Substitutions in a nanobody against an Actinomadura anti-sigma regulatory factor

Target sequence: MITTPDCLLLSMLASKAAPGLARTLTRARLHKWDCAHISDDAFLIASELITNAVAATPGEEIRYQCSRDVAGVLIAVWDASTVSPQPRPLVELTLDTLDVSEEHWDDNGGRGLPIVTALAAECGYSSDPTGGKWVWARLKP

Starting nanobody (VHH): QVQLQESGGGLVQPGGSLRLSCAASGSLFVAYSMGWYRQPPGKQREWVATINAFGDIKYADSVKGRFAISRDNAKNTVYLQMNDLKPEDTAVYYCNAQSPPDESWGQGTQVTVSS

A model of the two together, with the target as the first chain:
């Protein structure tokens, strides 16, 4: 685990415990940064990204980053897979939360999970030069 | 954003050594994947080496065994130790910092390997 005032970065196994650990540590950081008001969105994004990483590489290493800078709060998850993130049904921002329209996450293999796209100010993914990929989302507090 | 400043370039004879340094600004250095790229005269920029936040390292085949990348998180600095230099290593060497979604480049430092 690597920690500074502005960054939490940890390695963990792709398991059922991963989302809970990330949530606990992220909660502490958001409170420290006076960003507790984005906690629900941050936890949902983190859980979605981690769940996708666990599905891509079960039982292998995944990496979780929660950091802040002038652009906002960044949540990112790394796994060893080079395959684009698997899509889940989009949860539309309606009074009926299951009113989905189009569920394939992206047409180019480039970015965007349905829930993450709905909640984040921006999101995407990129290859890591040392292997694997990051899927990331930015929140504006 | 992060600012990057390379140093340590120069003129060296074949078989010689140089150590490049890249000083980074900002509080997020520990999270960066730090790398070196180079642009030989008249050619496109090419990747040389990367060290990520967890210490994983990869090298281009052309430099394996001769170059060593390292980082010092306390000094916000990444290094490239270059040994057994060859004329083909002549290039402007650039420091690169990546933290999704951000990427930053230094201004470059010239390395010339000539007899």
């Amino acid at each position: 685990m690597i920690t500074t005032p502005d960054c939490l970065l940890l390695s963990m196994l792709a398991s059922k415990a991963a989302p809970g650990l990330a949530r606990t540590l992220t909660r502490a950081r958001l409170h420290k940064w006076d960003c507790a008001h984005i906690s629900d969105d941050a936890f949902l994004i983190a859980s979605e990204l981690i769940t996708n990483a666990v599905a891509a590489t079960p039982g292998e290493e995944i990496r979780y980053q929660c950091s802040r800078d002038v652009a906002g709060v960044l949540i990112a998850v790394w796994d060893a897979s080079t395959v684009s993130p698997q899509p889940r049904p989009l949860v539309e921002l309606t009074l009926d939360t299951l009113d989905v329209s189009e569920e394939h996450w992206d047409d180019n293999g480039g970015r965007g999970l349905p829930i993450v796209t709905a909640l984040a100010a921006e999101c995407g993914y990129s290859s890591d030069p040392t292997g694997g990929k990051w899927v990331w989302a930015r929140l504006k507090p | 954003q992060v600012q990057l400043q390379e140093s340590g370039g120069g003129l060296v004879q074949p078989g010689g050594s140089l150590r490049l340094s890249c000083a980074a600004s900002g509080s997020l250095f520990v999270a960066y994947s730090m790398g070196w790229y180079r642009q030989p005269p008249g050619k496109q920029r090419e990747w040389v080496a990367t060290i990520n936040a967890f210490g994983d390292i990869k090298y281009a085949d052309s430099v394996k065994g001769r170059f060593a990348i390292s980082r010092d998180n306390a000094k916000n600095t990444v290094y490239l130790q270059m040994n057994d230099l060859k004329p083909e290593d002549t290039a402007v060497y650039y420091c690169n910092a990546q933290s999704p979604p951000d990427e930053s480049w230094g201004q470059g430092t010239q390395v010339t390997v000539s007899s």

The target is an anti-sigma regulatory factor (Ser/Thr protein kinase) from Actinomadura, or possibly one domain of it. The site lies mostly on strands, where hydrophobic residues such as Leu9, Leu74, Trp134 and Trp136 mix with charged ones such as Arg63 and Asp69. Loops add Asp6, Pro129 and Thr130. Numbering is sequential along each chain, with no antibody scheme.

Every structure and outcome here reflects a computational prediction of the interface, and none comes from an experiment. Each candidate is made from, and compared with, the best design so far, called the parent. Only improvements are carried forward.

Ser27Leu, in CDR1, is predicted to weaken binding. The serine hydrogen-bonds to target Asp6, whereas leucine finds no steady partner, and neighboring binder Leu28 loses contact with target Asp69. The likely cost is giving up these contacts with nothing in return.

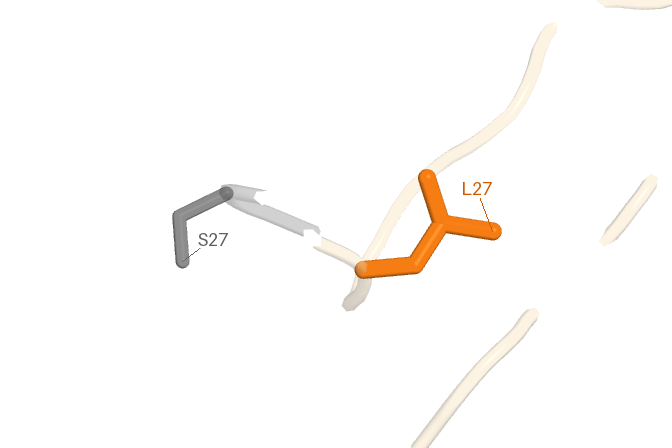
Ser27Leu, with the old binder laid onto the new pose, the old side chain gray and the new orange; target residues, blue in close-ups, are too distant to appear here. In every panel, a dashed line is a polar contact in that particular model; the text follows the consensus of the predictions, so the two can differ.

Asp56Glu, in CDR2, leaves predicted binding about the same. Either acid forms a salt bridge with target Arg63. The longer glutamate also approaches the like charge of target Glu61, which may offset a new contact between binder Ser33 and target Pro129.

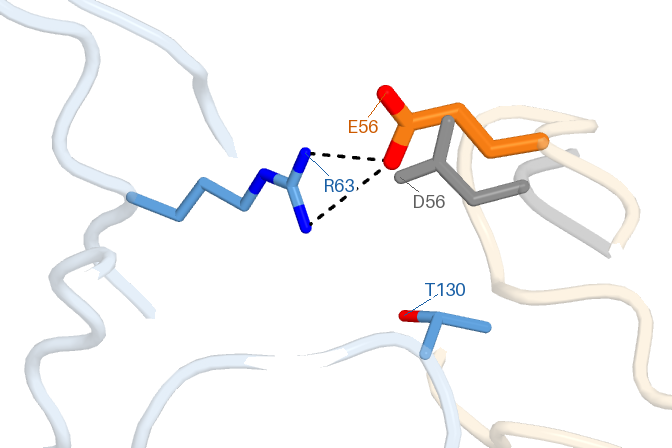
Asp56Glu beside target Arg63 and Thr130.

Lys58Leu, also in CDR2, performs on a par with the parent in silico. Lysine rests against target Thr130, while leucine only grazes Pro129. Neither the lysine's charge nor its packing seems to matter much.

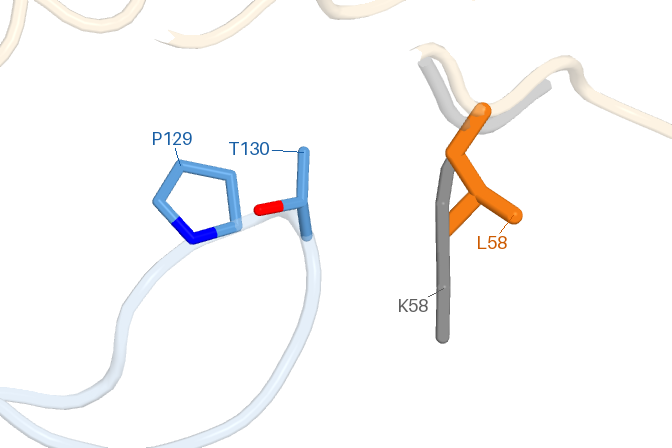
Lys58Leu with target Pro129 and Thr130.

Leu28Asn, in CDR1, is predicted to strengthen binding and becomes the parent. Leucine lay against target Asp6 and Asp69, poor company for a hydrocarbon, whereas asparagine hydrogen-bonds to the backbone of target Arg68. Binder Val30 gains contact with target Cys7, and binder Ser33 with target Pro129, although binder Ser27 loses its bond to Asp6. A polar amide probably suits this acidic patch better.

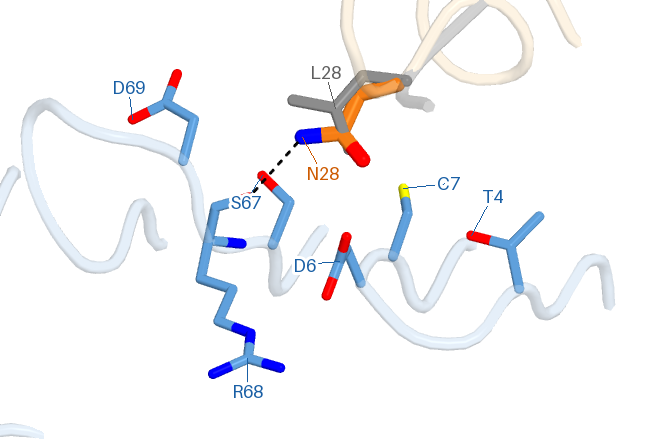
Leu28Asn among target Thr4, Asp6, Cys7, Ser67, Arg68 and Asp69.

Ser27Thr is expected to make little difference. In this parent the CDR1 serine only brushes target Asp69, and threonine does the same, so the extra methyl group appears to add nothing.

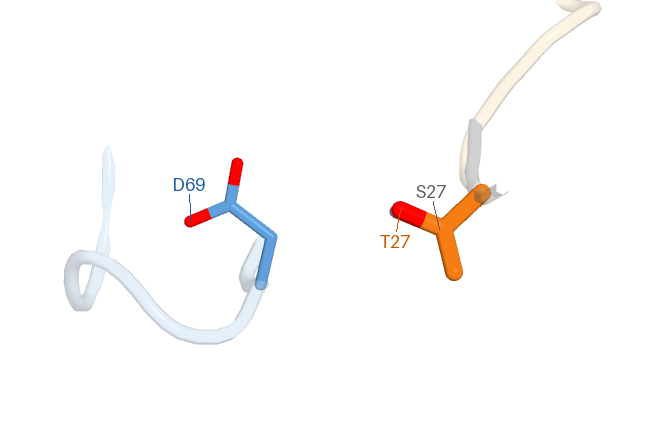
Ser27Thr near target Asp69.

With Phe54Trp, in CDR2, the predicted stability of the complex is about unchanged. Phenylalanine lies against target Ile2, Leu9, Leu10 and Arg63. Tryptophan keeps Leu9 and Arg63 and trades the others for Trp134, while binder Ser33 leaves target Pro129. Either aromatic ring seems able to cover this patch.

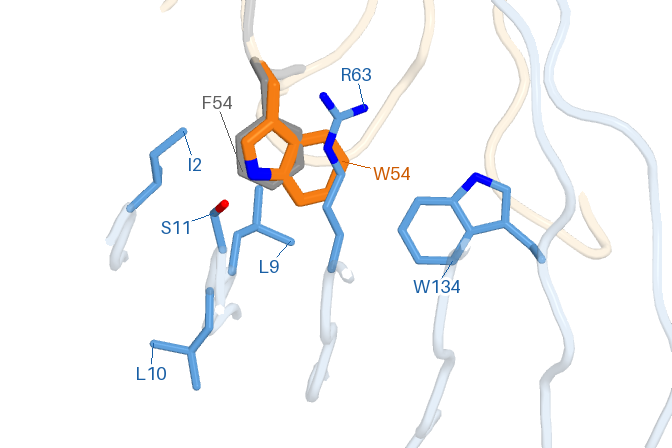
Phe54Trp with target Ile2, Leu9, Leu10, Ser11, Arg63 and Trp134.

Ser33Thr, in CDR1, roughly matches the parent in silico. Threonine stays against target Pro129 and adds a hydrogen bond to Asp128, but binder Thr50 loses contact with target Thr130. The gain and loss may cancel.

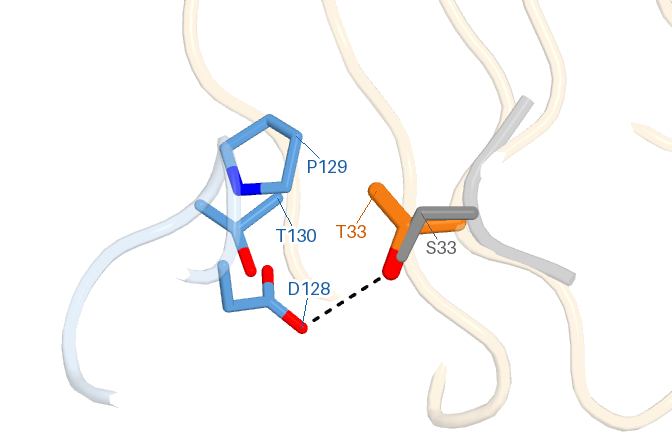
Ser33Thr beside target Asp128, Pro129 and Thr130.

Ala31Val, in CDR1, is expected neither to help nor to hurt. Alanine skims target Cys7, Leu9 and Gln65, while valine settles against Cys7. Binder Val30, however, loses target Thr4 and Cys7, and binder Asn28 moves its hydrogen bond from target Arg68 to Thr4. Binder Trp47 also meets target Pro129 and Thr130. Contacts appear to be redistributed without a net gain.

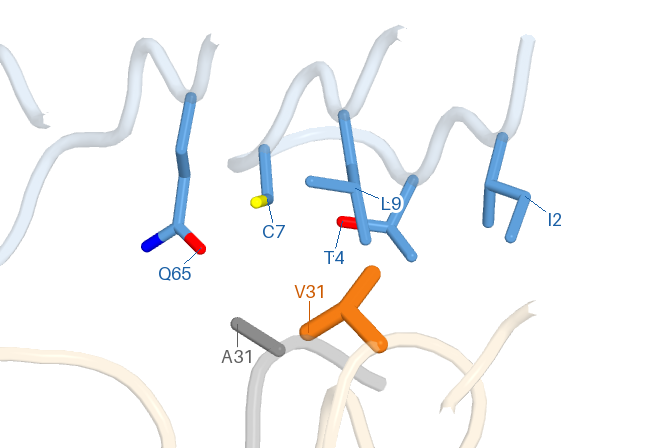
Ala31Val among target Ile2, Thr4, Cys7, Leu9 and Gln65.

Pro101Leu, in CDR3, is predicted to stabilize the complex and joins Leu28Asn in the parent. Proline touched target Trp136 and Arg138; leucine keeps Trp136 and reaches Leu74, a natural hydrophobic partner. Binder Pro100 now contacts target Ala76 and hydrogen-bonds through its backbone to Ser126 and Trp136. Binder Asp102 also no longer sits near the like charge of target Asp69. The benefit plausibly comes from both the leucine's packing and a better seated loop.

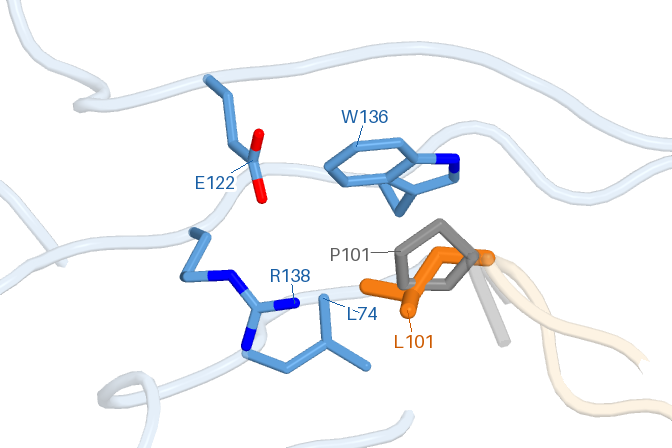
Pro101Leu with target Leu74, Glu122, Trp136 and Arg138.

Phe54Val/Pro100Thr, spanning CDR2 and CDR3, underperforms in silico by a wide margin. In the parent, Phe54 covers target Leu9, Leu10 and Arg63, and Pro100 sits against target Ala76, Trp134 and Trp136. The candidate cannot be placed reliably on the target, so there are no new contacts to interpret. Losing both rings may remove important packing, but their separate effects are unknown.

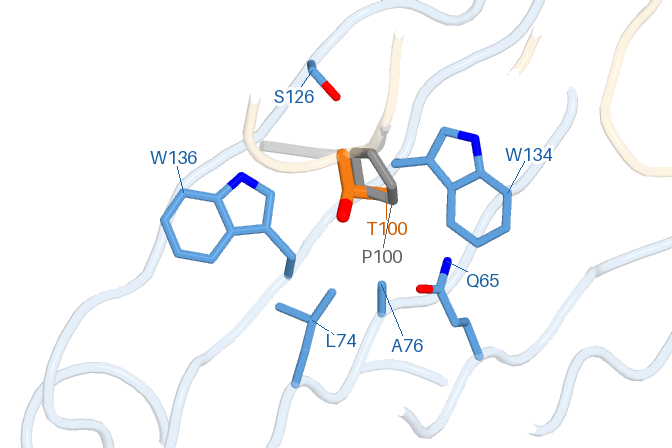
Pro100Thr with target Gln65, Leu74, Ala76, Ser126, Trp134 and Trp136.

Asp56Gln/Ser99Leu is expected to hurt. In CDR2, glutamine replaces the salt bridge to target Arg63 with hydrogen bonds to Glu61 and Arg63. In CDR3, position 99 exchanges a glancing contact with target Ser126 for one with Gln65. Elsewhere, binder Asn28 switches from target Arg68 to Thr4 and binder Val30 loses target Thr4 and Cys7, though binder Ala31 and Phe54 gain packing. The lost charge pairing is a plausible cause, but neither substitution is isolated.

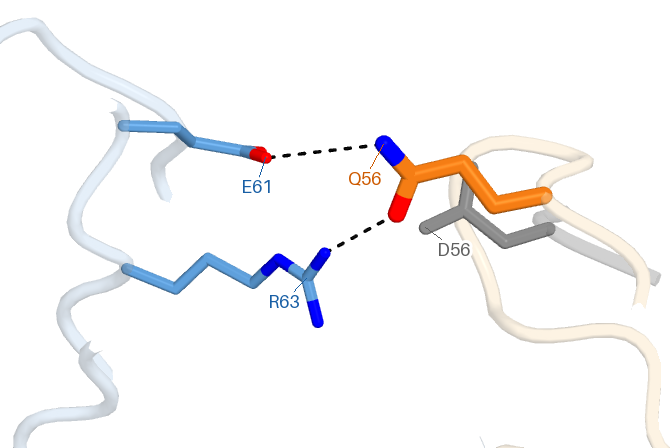
Asp56Gln beside target Glu61 and Arg63.

For Ala31Arg/Phe54Leu, the prediction is weaker binding. The CDR1 arginine reaches much farther than alanine, lying along target Gln65 and Leu74, hydrogen-bonding to Ser67 and forming a salt bridge with Asp69. The CDR2 leucine keeps target Leu9 and Arg63 but swaps Leu10 for Ile2. Loss of the aromatic ring, or the cost of confining a long charged side chain, may outweigh the added contacts.

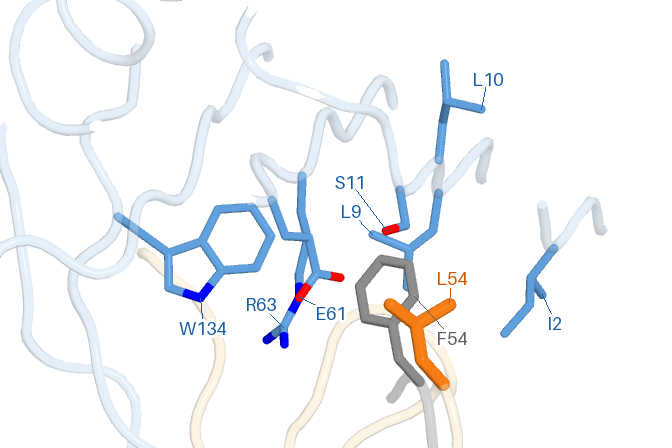
Phe54Leu among target Ile2, Leu9, Leu10, Arg63 and Trp134.

Gln98Tyr, in CDR3, is predicted to destabilize the complex. Glutamine contacts target Pro129, whereas tyrosine spreads over Ser126 through Pro129 and Trp134, hydrogen-bonding to Ser126 and the Ser127 backbone. Meanwhile, binder Ser33 and Thr50 lose Pro129, binder Asn52 loses its hydrogen bond to target Thr130, and binder Asp56 nears the negative charge of target Glu61. The bulky ring seems to win its contacts at the expense of other binder residues.

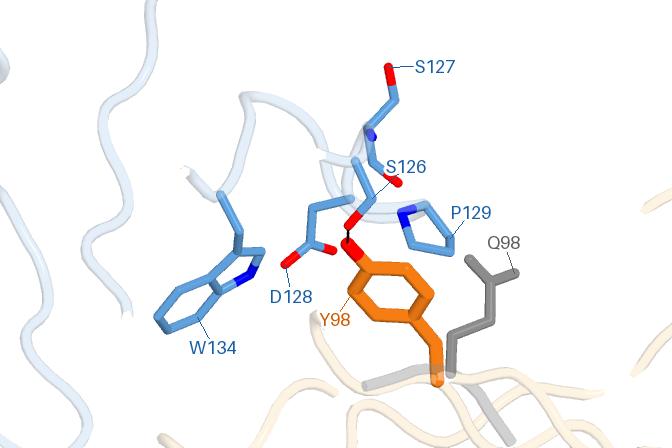
Gln98Tyr against target Ser126, Ser127, Asp128, Pro129 and Trp134.

Pro100Asn, in CDR3, has little effect on predicted binding. Asparagine stays against target Trp134 and Trp136 and hydrogen-bonds to Ser126, though the Ala76 contact and the backbone bond to Trp136 go. Elsewhere, contacts with target Asp128 through Thr130 are both gained and lost. Proline appears replaceable when the tryptophan packing and a bond to Ser126 survive.

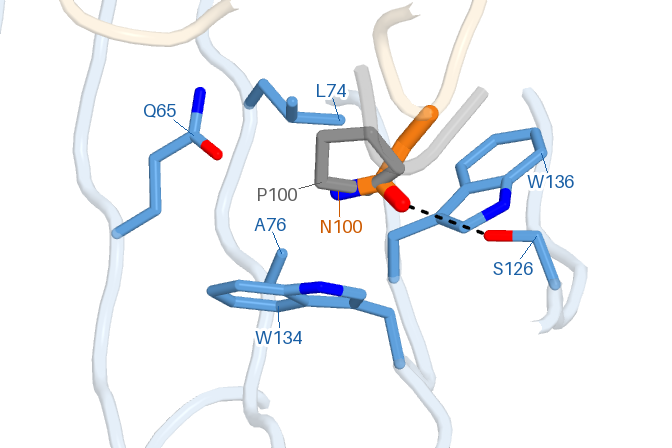
Pro100Asn near target Ala76, Ser126, Trp134 and Trp136.

Asp56Leu/Pro100Leu is predicted to weaken binding greatly. In CDR2, Leu56 touches target Thr130 but cannot form the salt bridge with Arg63. In CDR3, Leu100 keeps only target Trp134, losing the Ala76 and Trp136 packing and the backbone hydrogen bonds. Binder Thr50 also leaves target Pro129. Either substitution, or both, could account for the drop.

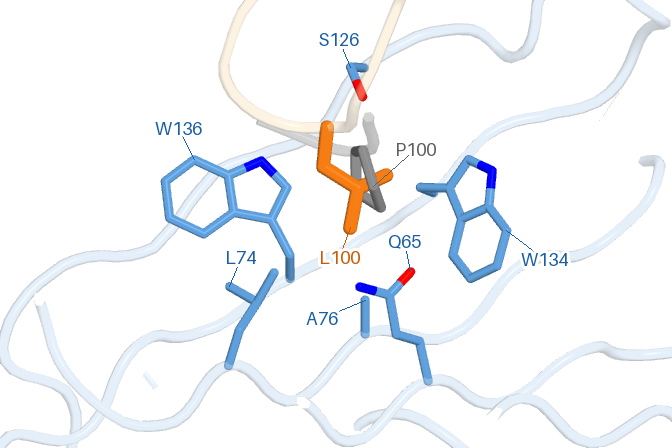
Pro100Leu near target Ala76, Ser126, Trp134 and Trp136.

Ser33Ala/Asn52Ser outperforms the parent in silico, and both substitutions are kept. In CDR1, alanine rests on target Pro129 as serine did. In CDR2, Ser52 stays against target Thr130 without asparagine's hydrogen bond, and binder Asp56 gains contact with Thr130. Smaller side chains may let this target loop nestle more comfortably, but the contacts do not clearly explain the gain or assign it to either change.

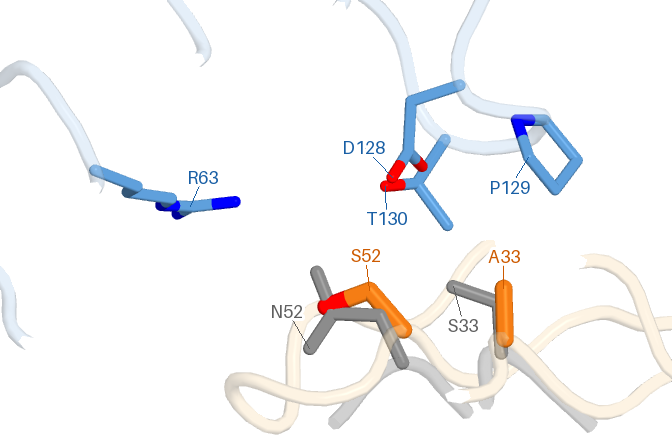
Ser33Ala/Asn52Ser with target Arg63, Asp128, Pro129 and Thr130.

Phe54Leu, this time alone, is expected to hurt. In this parent the CDR2 phenylalanine spans target Leu9, Leu10, Ser11, Arg63 and Trp134. Leucine contacts Ile2, Leu9 and Arg63, and binder Asp56 loses target Thr130. Since tryptophan was tolerated, this patch seems to prefer a broad aromatic face, which may also partly explain the earlier pairs containing Phe54Val and Phe54Leu.

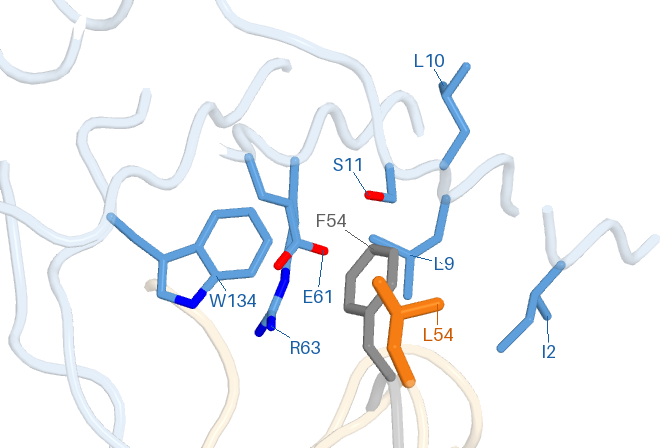
Phe54Leu with target Ile2, Leu9, Leu10, Ser11, Arg63 and Trp134.

The best design overall is Leu28Asn/Ser33Ala/Asn52Ser/Pro101Leu. It far outperforms the starting nanobody in silico, and its interface is predicted with confidence.

Final sequence: QVQLQESGGGLVQPGGSLRLSCAASGSNFVAYAMGWYRQPPGKQREWVATISAFGDIKYADSVKGRFAISRDNAKNTVYLQMNDLKPEDTAVYYCNAQSPLDESWGQGTQVTVSS

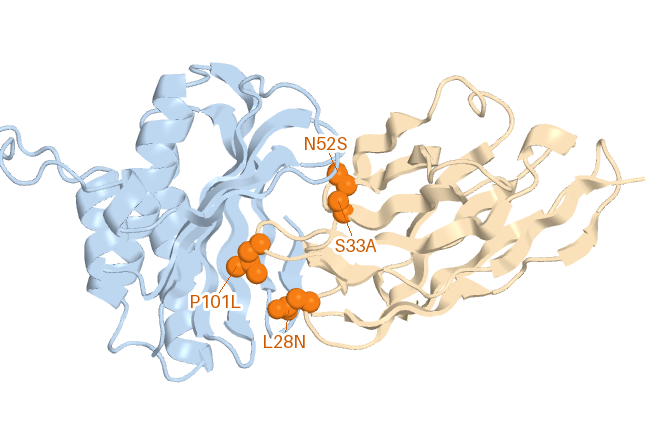
The whole final complex, with the target pale blue, the binder pale orange and the side chains of Leu28Asn/Ser33Ala/Asn52Ser/Pro101Leu as orange spheres.

Against this target, the predictions favor a binder that covers two hydrophobic patches. An aromatic residue at binder position 54 suits the surface around target Leu9, Leu10 and Arg63. Leucine at 101 suits target Leu74 and Trp136, with proline or asparagine at 100 lying against target Trp134 and Trp136 and bonding to Ser126. Around these patches, the predictions favor asparagine at 28 for the target's Arg68 backbone, and small residues at 33 and 52, taken together, against target Pro129 and Thr130. An acid at 56 to pair with target Arg63 also appears preferred, although it was removed only alongside other changes.

The predictions argue against leucine at binder position 54, tyrosine at 98 and, at least in the starting design, leucine at 27. The largest predicted losses come from changing Pro100 to threonine or leucine while also removing the ring at 54 or the acid at 56. Extra contacts alone are a poor guide here, since larger side chains that take over their neighbors' contacts bring no predicted gain.